# Shaping a nanobody against a Brevibacillus TNase-like protein

The target, a TNase-like domain-containing protein from Brevibacillus, possibly one domain of it: MIFLSDHMKETADIMAGYITGRLFVENGTVGIQRSNGQELYLGEGDHIEVRNGDEYQPVTTWDALTAKTVEGWPLYAGLYARVKQMEKETLTVVEVSDSVTKLIYGIYFSRELAEQAVAKSDKNWWSGEPVYKELKGVSCEI

The starting binder, a 114-residue nanobody numbered sequentially along its chain: QVQLVESGGGLVQVGGSLRLSCVVSGSIISINSVGWYRQAPGKRREMVADIDFQDYINYAGSVKGRFTISRDNAKKTSYLQMNNVKPEDTGVYYCRLLLGRRYWGQGTQVTVSS

This is the structural model for those sequences.
Amino acid sequence: MIFLSDHMKETADIMAGYITGRLFVENGTVGIQRSNGQELYLGEGDHIEVRNGDEYQPVTTWDALTAKTVEGWPLYAGLYARVKQMEKETLTVVEVSDSVTKLIYGIYFSRELAEQAVAKSDKNWWSGEPVYKELKGVSCEI
Amino acid sequence: QVQLVESGGGLVQVGGSLRLSCVVSGSIISINSVGWYRQAPGKRREMVADIDFQDYINYAGSVKGRFTISRDNAKKTSYLQMNNVKPEDTGVYYCRLLLGRRYWGQGTQVTVSS
């Protein structure tokens, strides 16, 4: 016989895209420790809800870092929480190169800007056709 | 600094009971949020039970109905009552303050034998 209520609640949250566990606050960082022991760090854009009774309430990462008990300990640390990590901002650019020489003509913040630059380019620069390639950069996280 | 010391582990027969204790000492006034975790050989450390400062208790599904977590803030102690133990309950049991990553105890061994 399986007792499903708490397990099914956590499973439903996980299937809805939440990461569940207990919040921790240490050295200016906020994270969530999952039941398997994995620790995930949370940043400003991440969505945090802490359990308060039978309900969840939103808490910002700023509140998690700054709210303290009268003893000076992090107020929300140790609360059960469900979180969604926001997709990290990445710099995406469009690289334009020559199909024959493979030389890079330029790098632009959008396909439209790249096409405009090619339209204004010196035709003699090209040996082949323009090749447009989207490059996704890696964001820095602290 | 803050130290956590687990005790009460040992050998227990299947179906038996055991009570673990976690005494917190150092520069903390009370134990507001505490958790118990266990690690079997070759496995990841997993949550067993935890209790926060609002008295919300969470149990792993595998122990619900058999284990009971409690705390006594006057004694700075958390307890894990283990009833109807099973072989899969064998492992090292750790307590943790749910404040940050570094507030773990050293662990106490529980071995369930037939």
């Amino acid at each position: 016989m399986i007792f499903l209520s708490d397990h099914m609640k956590e499973t439903a949250d996980i299937m809805a895209g939440y990461i569940t566990g207990r919040l921790f606050v240490e050295n200016g960082t906020v994270g969530i420790q999952r039941s398997n022991g994995q620790e995930l760090y949370l940043g400003e854009g991440d969505h945090i809800e802490v359990r308060n009774g039978d309900e969840y309430q939103p808490v910002t990462t700023w509140d998690a870092l700054t709210a303290k008990t009268v003893e000076g300990w992090p107020l929300y640390a140790g609360l059960y929480a469900r979180v969604k990590q926001m997709e990290k901002e990445t710099l995406t650019v469009v690289e334009v190169s020559d199909s024959v020489t493979k030389l890079i003509y330029g790098i632009y913040f959008s396909r439209e800007l790249a096409e405009q630059a090619v339209a204004k380019s010196d035709k003699n620069w090209w040996s082949g056709e323009p090749v447009y390639k989207e490059l996704k950069g890696v964001s820095c996280e602290i | 600094q803050v130290q956590l010391v687990e005790s009460g582990g040992g050998l227990v027969q299947v179906g038996g009971s055991l009570r673990l204790s976690c005494v917190v000492s150092g520069s903390i006034i009370s134990i507001n949020s505490v958790g118990w975790y266990r690690q079997a050989p070759g496995k990841r450390r997993e949550m067993v039970a935890d209790i926060d400062f609002q008295d919300y208790i969470n149990y792993a599904g595998s122990v619900k109905g058999r284990f009971t977590i409690s705390r006594d803030n006057a004694k700075k102690t958390s307890y894990l009552q283990m009833n109807n133990v099973k072989p899969e309950d064998t492992g090292v049991y750790y307590c943790r303050l749910l404040l940050g990553r570094r507030y773990w105890g050293q662990g106490t061994q529980v071995t369930v034998s037939s």

The target site centred on strands carrying R22 to E26, Q33, E39, R51 and G78 to Y80, bordered by a helix at D6 and a loop around W73. All structures and binding outcomes here were computed, not measured. The starting nanobody had no reliable placement on the target.

## 1. L98→V and L99→N

The first mutant shortened one CDR3 leucine and made its neighbour polar; neither had assignable contacts. Predicted affinity decreased relative to the start. The binder still found no definite position, leaving no structural explanation.

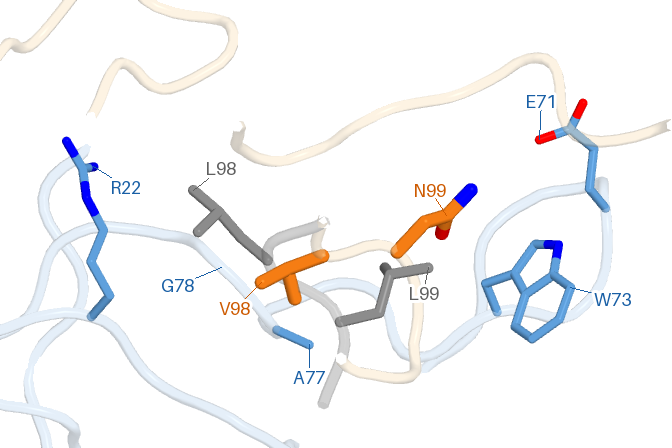
L98→V and L99→N near target R22, W73 and G78, with old side chains gray, new ones orange and target residues blue. These views use one predicted model apiece and draw its polar contacts as dashes; the text follows the consensus of the predictions, so the two can differ.

## 2. D52→V and R102→Y

These changes removed an acid from CDR2 and a base from CDR3, both without established partners. Computed binding went down. The placement remained uncertain, so neither could be singled out.

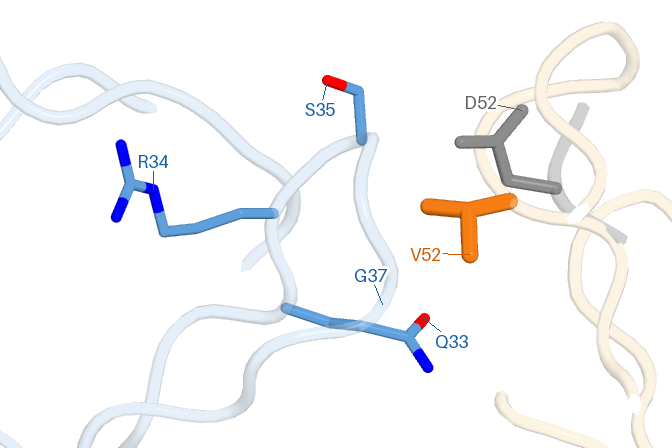
D52→V near target Q33, R34 and S35, with the old binder overlaid on the new pose.

## 3. I29→D and R101→S

CDR1 gained an acid and CDR3 lost an arginine, again at positions with no known contacts. Predicted affinity fell below that of the start, and no dependable complex emerged to show why.

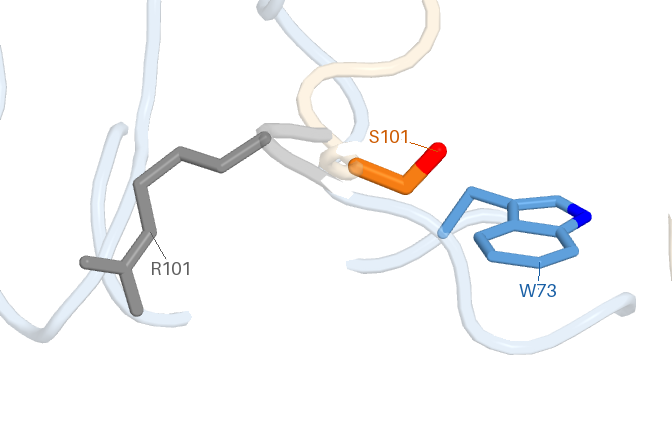
R101→S near target W73, with the old binder overlaid on the new pose.

## 4. Y56→F and L98→F

Phenylalanine replaced a CDR2 tyrosine and a CDR3 leucine, neither yet placed on the target. Computed binding went up sharply, making this the best design so far.

The nanobody now had a defined position. F98 lay against target R22, F24, Q33 and G78, with a backbone hydrogen bond to V25. F56 rested on target R51 and Y80, its backbone bonding to R22. Flat, nonpolar rings suit aromatic neighbours and arginine side chains, which probably helped, though the two contributions could not be separated.

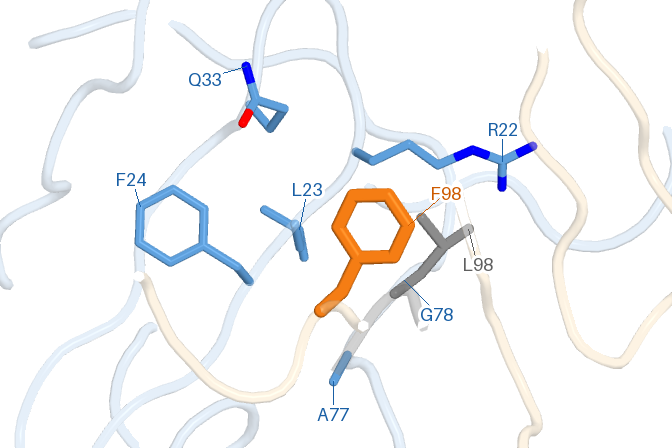
L98→F among target R22, F24, Q33 and G78.

## 5. F98→Y and R101→V

This mutant added a hydroxyl to the ring beside target R22 and F24, and replaced R101, whose backbone bonded to target E26. Predicted affinity decreased steeply, and the defined pose was lost. The hydroxyl may have been hard to bury, or the branched valine may have strained CDR3.

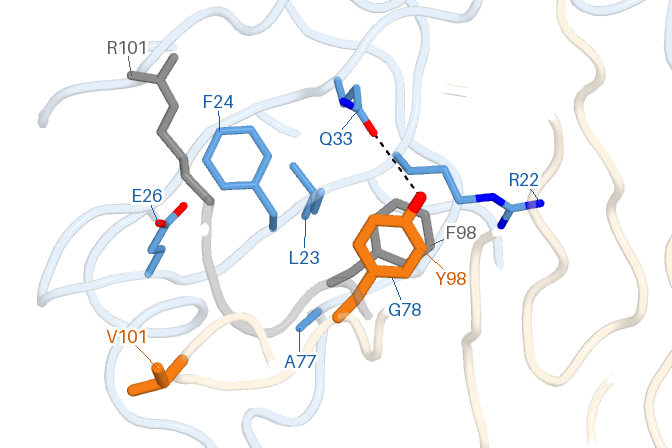
F98→Y and R101→V near target R22, F24 and E26.

## 6. D52→E and R101→I

D52 formed a salt bridge with target R22 and touched L79; R101 made its backbone bond to target E26. With both replaced, computed binding dropped a long way and the placement became unreliable. Glutamate keeps the charge but reaches further, perhaps too far here, although isoleucine could equally have been responsible.

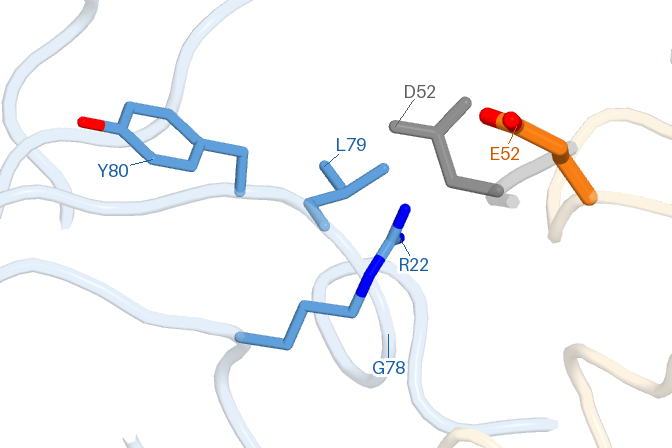
D52→E near target R22, L79 and Y80.

## 7. D50→W and R101→H

D50 in CDR2 was the other acid paired with target R22. It became tryptophan, while histidine replaced R101 beside target E26. A large decrease in predicted affinity followed, with no trustworthy pose. Trading a salt bridge for a bulky neutral ring was a plausible cause, but was not tested alone.

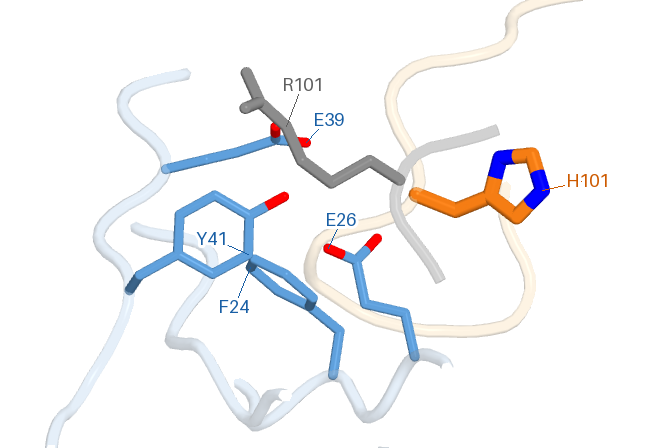
R101→H near target F24, E26 and E39, with the mutant overlaid on the earlier pose.

## 8. D52→Q and G100→W

Here D52 lost the charge that paired it with target R22, and tryptophan replaced CDR3's G100, whose backbone bonded to target V25. Computed binding went far down, and the binder no longer settled. Glutamine cannot form the salt bridge, and tryptophan may have crowded a close backbone approach.

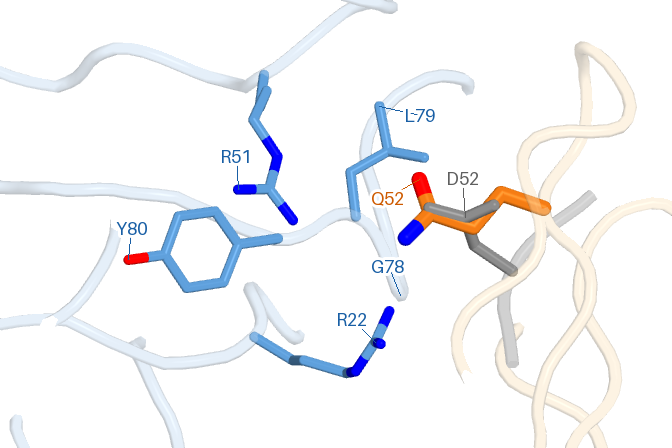
D52→Q near target R22, L79 and Y80.

## 9. I51→Y and F53→L

In CDR2, I51 only grazed target R22, while F53 leaned on target L79. Changing both decreased predicted affinity greatly and left no clear pose. Such modest contacts hardly explained the loss; tyrosine might have disturbed the binder's own packing between D50 and D52.

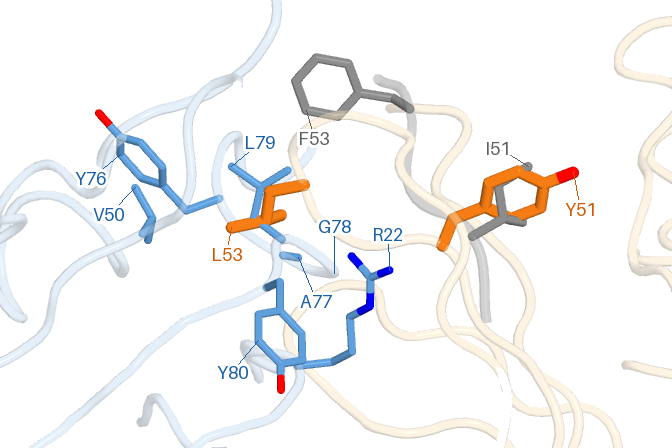
F53→L and I51→Y near target R22 and L79, with the mutant overlaid on the earlier pose.

## 10. L99→G and R101→E

This mutant removed the leucine side chain lying on target W73 and P74, and reversed the charge of R101, the backbone partner of target E26. Predicted affinity increased, and both changes passed into the best design so far.

G99 lightly touched target V25, E26, W73, P74 and A77, and E101 just brushed N27. Binder Q54 gained hydrogen bonds to the target backbone at R51 and G53, and Y37 gained one to Q33, while framework contacts with target S35 and G37 were lost. Glycine may have let CDR3 settle differently, but glutamate's share was unknown.

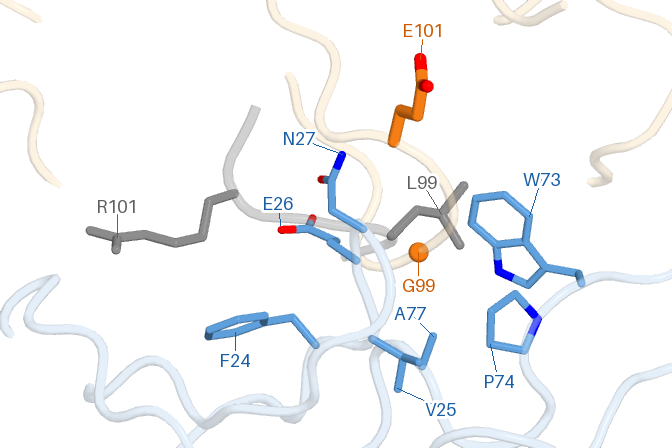
L99→G and R101→E near target V25, E26, N27 and W73.

## 11. F56→W and G99→F

Larger side chains replaced F56, which sat against target D6, R51 and Y80, and G99, which skimmed the W73 loop. Computed binding went down. W56 kept the same partners and F99 pressed on target W73, P74 and A77, but binder L97 lost W73. The added bulk seemed to rearrange the packing without improving it.

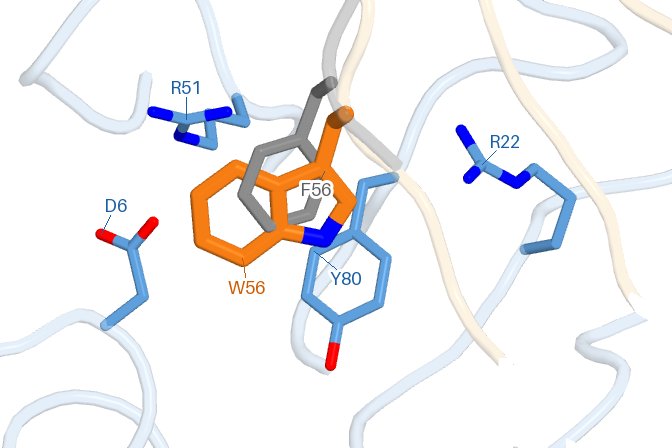
F56→W among target D6, R22, R51 and Y80.

## 12. I51→P and R102→P

Prolines replaced I51, in slight contact with target R22, and R102, which formed salt bridges with target E26 and E39. Predicted affinity fell heavily. The binder shifted: P51 made a backbone bond to target R22, but P102 had no lasting partner and the framework lost contacts with target Q33 and S35. Removing the charge opposite two glutamates likely mattered, as might proline's backbone constraints.

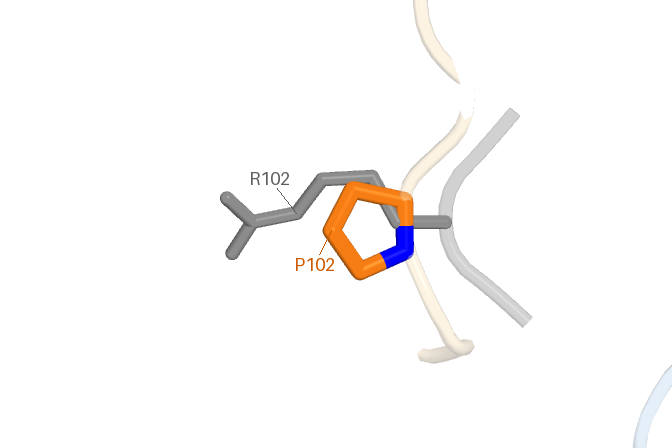
R102→P, with the old binder overlaid on the new pose and no target residue close enough to draw.

## 13. F98→L and G99→L

Both starting leucines returned, replacing the ring on target R22, F24 and G78 and the glycine near W73. Computed binding went down substantially. L98 no longer reached target F24, and its backbone bonded to G78 instead of V25; L99 lay on W73. Binder R96 also lost its salt bridges to target E26 and E39, suggesting that the F98–G99 pair helped position the wider loop.

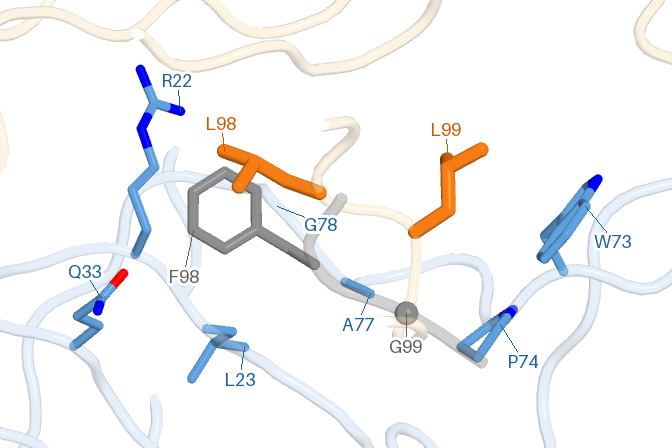
F98→L and G99→L near target R22, Q33, W73 and G78.

## 14. I51→P and F56→M

Proline again replaced I51 at the edge of target R22, while flexible methionine replaced the ring on target D6, R51 and Y80. The decrease in predicted affinity was large, and no reliable pose remained. Since mutant 12 had retained a pose with P51, albeit shifted, suspicion fell partly on the missing ring.

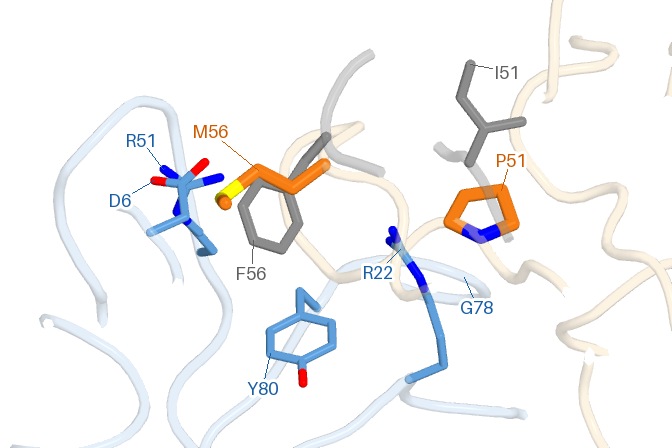
F56→M and I51→P near target R22, R51 and Y80, with the mutant overlaid on the earlier pose.

## 15. I29→H and G100→S

I29 barely reached target E71, whereas G100 made backbone hydrogen bonds with target V25 and N27. With histidine and serine in their places, computed binding declined. H29 made a backbone bond to target E71, and binder N32 and S33 gained bonds too. S100 touched target W73 but lost both backbone bonds, which may have outweighed those gains.

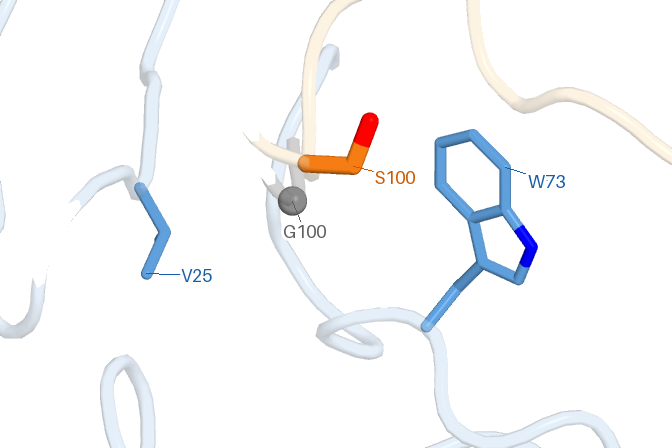
G100→S near target V25 and W73.

## 16. F53→R and G100→P

Arginine replaced the ring resting on target L79, and proline replaced the glycine bonded to target V25 and N27. Predicted affinity rose, and this became the best design so far.

R53 lay along target L75 and hydrogen-bonded to its backbone. P100, lacking an amide hydrogen, gave up target V25, but kept the N27 bond and nestled against W73 and P74. Framework contacts with target S35 and G37 returned. Arginine's reach and proline's compact, rigid ring could both have contributed.

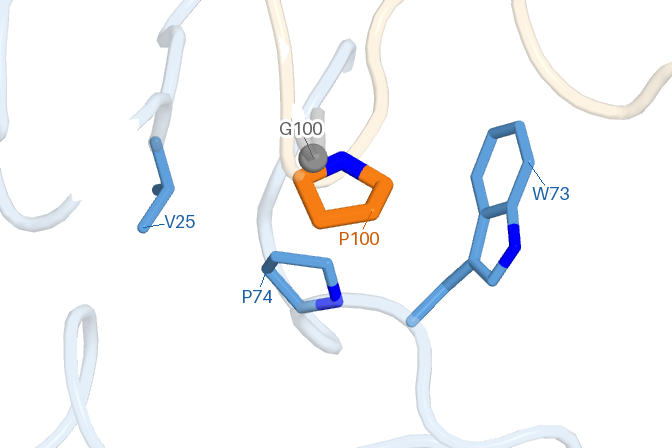
G100→P near target V25, W73 and P74.

## 17. I29→S and Q54→N

Both changes shortened side chains: I29 lay on target E71, while CDR2's Q54 bonded to target N52 and the G53 backbone and touched L79. Computed binding went down. S29 gained hydrogen bonds to target E71, but N54 only brushed R51, N52 and L79. Asparagine was probably too short to maintain glutamine's bonds.

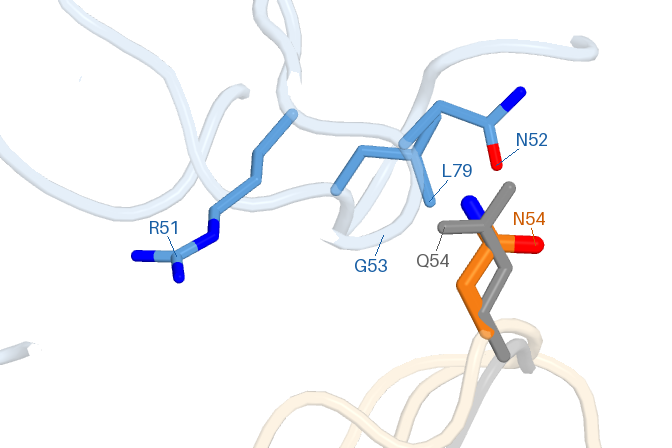
Q54→N near target R51, N52, G53 and L79.

## The resulting design

Mutant 16 was the best overall, carrying F53→R, Y56→F, L98→F, L99→G, G100→P and R101→E. Its predicted affinity was far above that of the start, although the modelled interface was only moderately confident.

Its sequence: QVQLVESGGGLVQVGGSLRLSCVVSGSIISINSVGWYRQAPGKRREMVADIDRQDFINYAGSVKGRFTISRDNAKKTSYLQMNNVKPEDTGVYYCRLFGPERYWGQGTQVTVSS

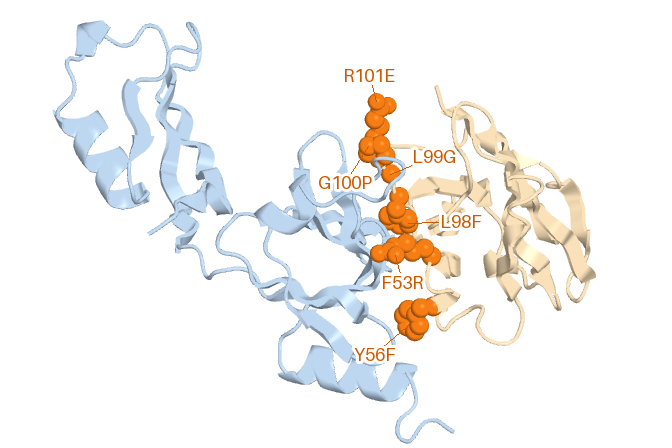
The whole complex, with the target pale blue, the binder pale orange and side chains that differ from the start as orange spheres.

## What this target wants from a binder

Because changes came in pairs, individual preferences remain inferences. The predictions favor two phenylalanines: binder F98 against target R22 and F24, and F56 against target R51 and Y80. They also favor complementary charges, with binder D50 and D52 around target R22, and R96 and R102 facing target E26 and E39.

Beside target W73 and P74, the preferred CDR3 was compact, with G99 and P100 followed by E101. In CDR2, long polar side chains suited the rim, R53 reaching the backbone of target L75 and Q54 reaching N52 and G53.

The predictions argue against replacing either phenylalanine, disturbing the salt bridges or binder I51, putting large side chains at 99 or 100, or shortening Q54. Extra hydrogen bonds from CDR1 did not raise computed binding when those made by CDR2 or CDR3 were lost.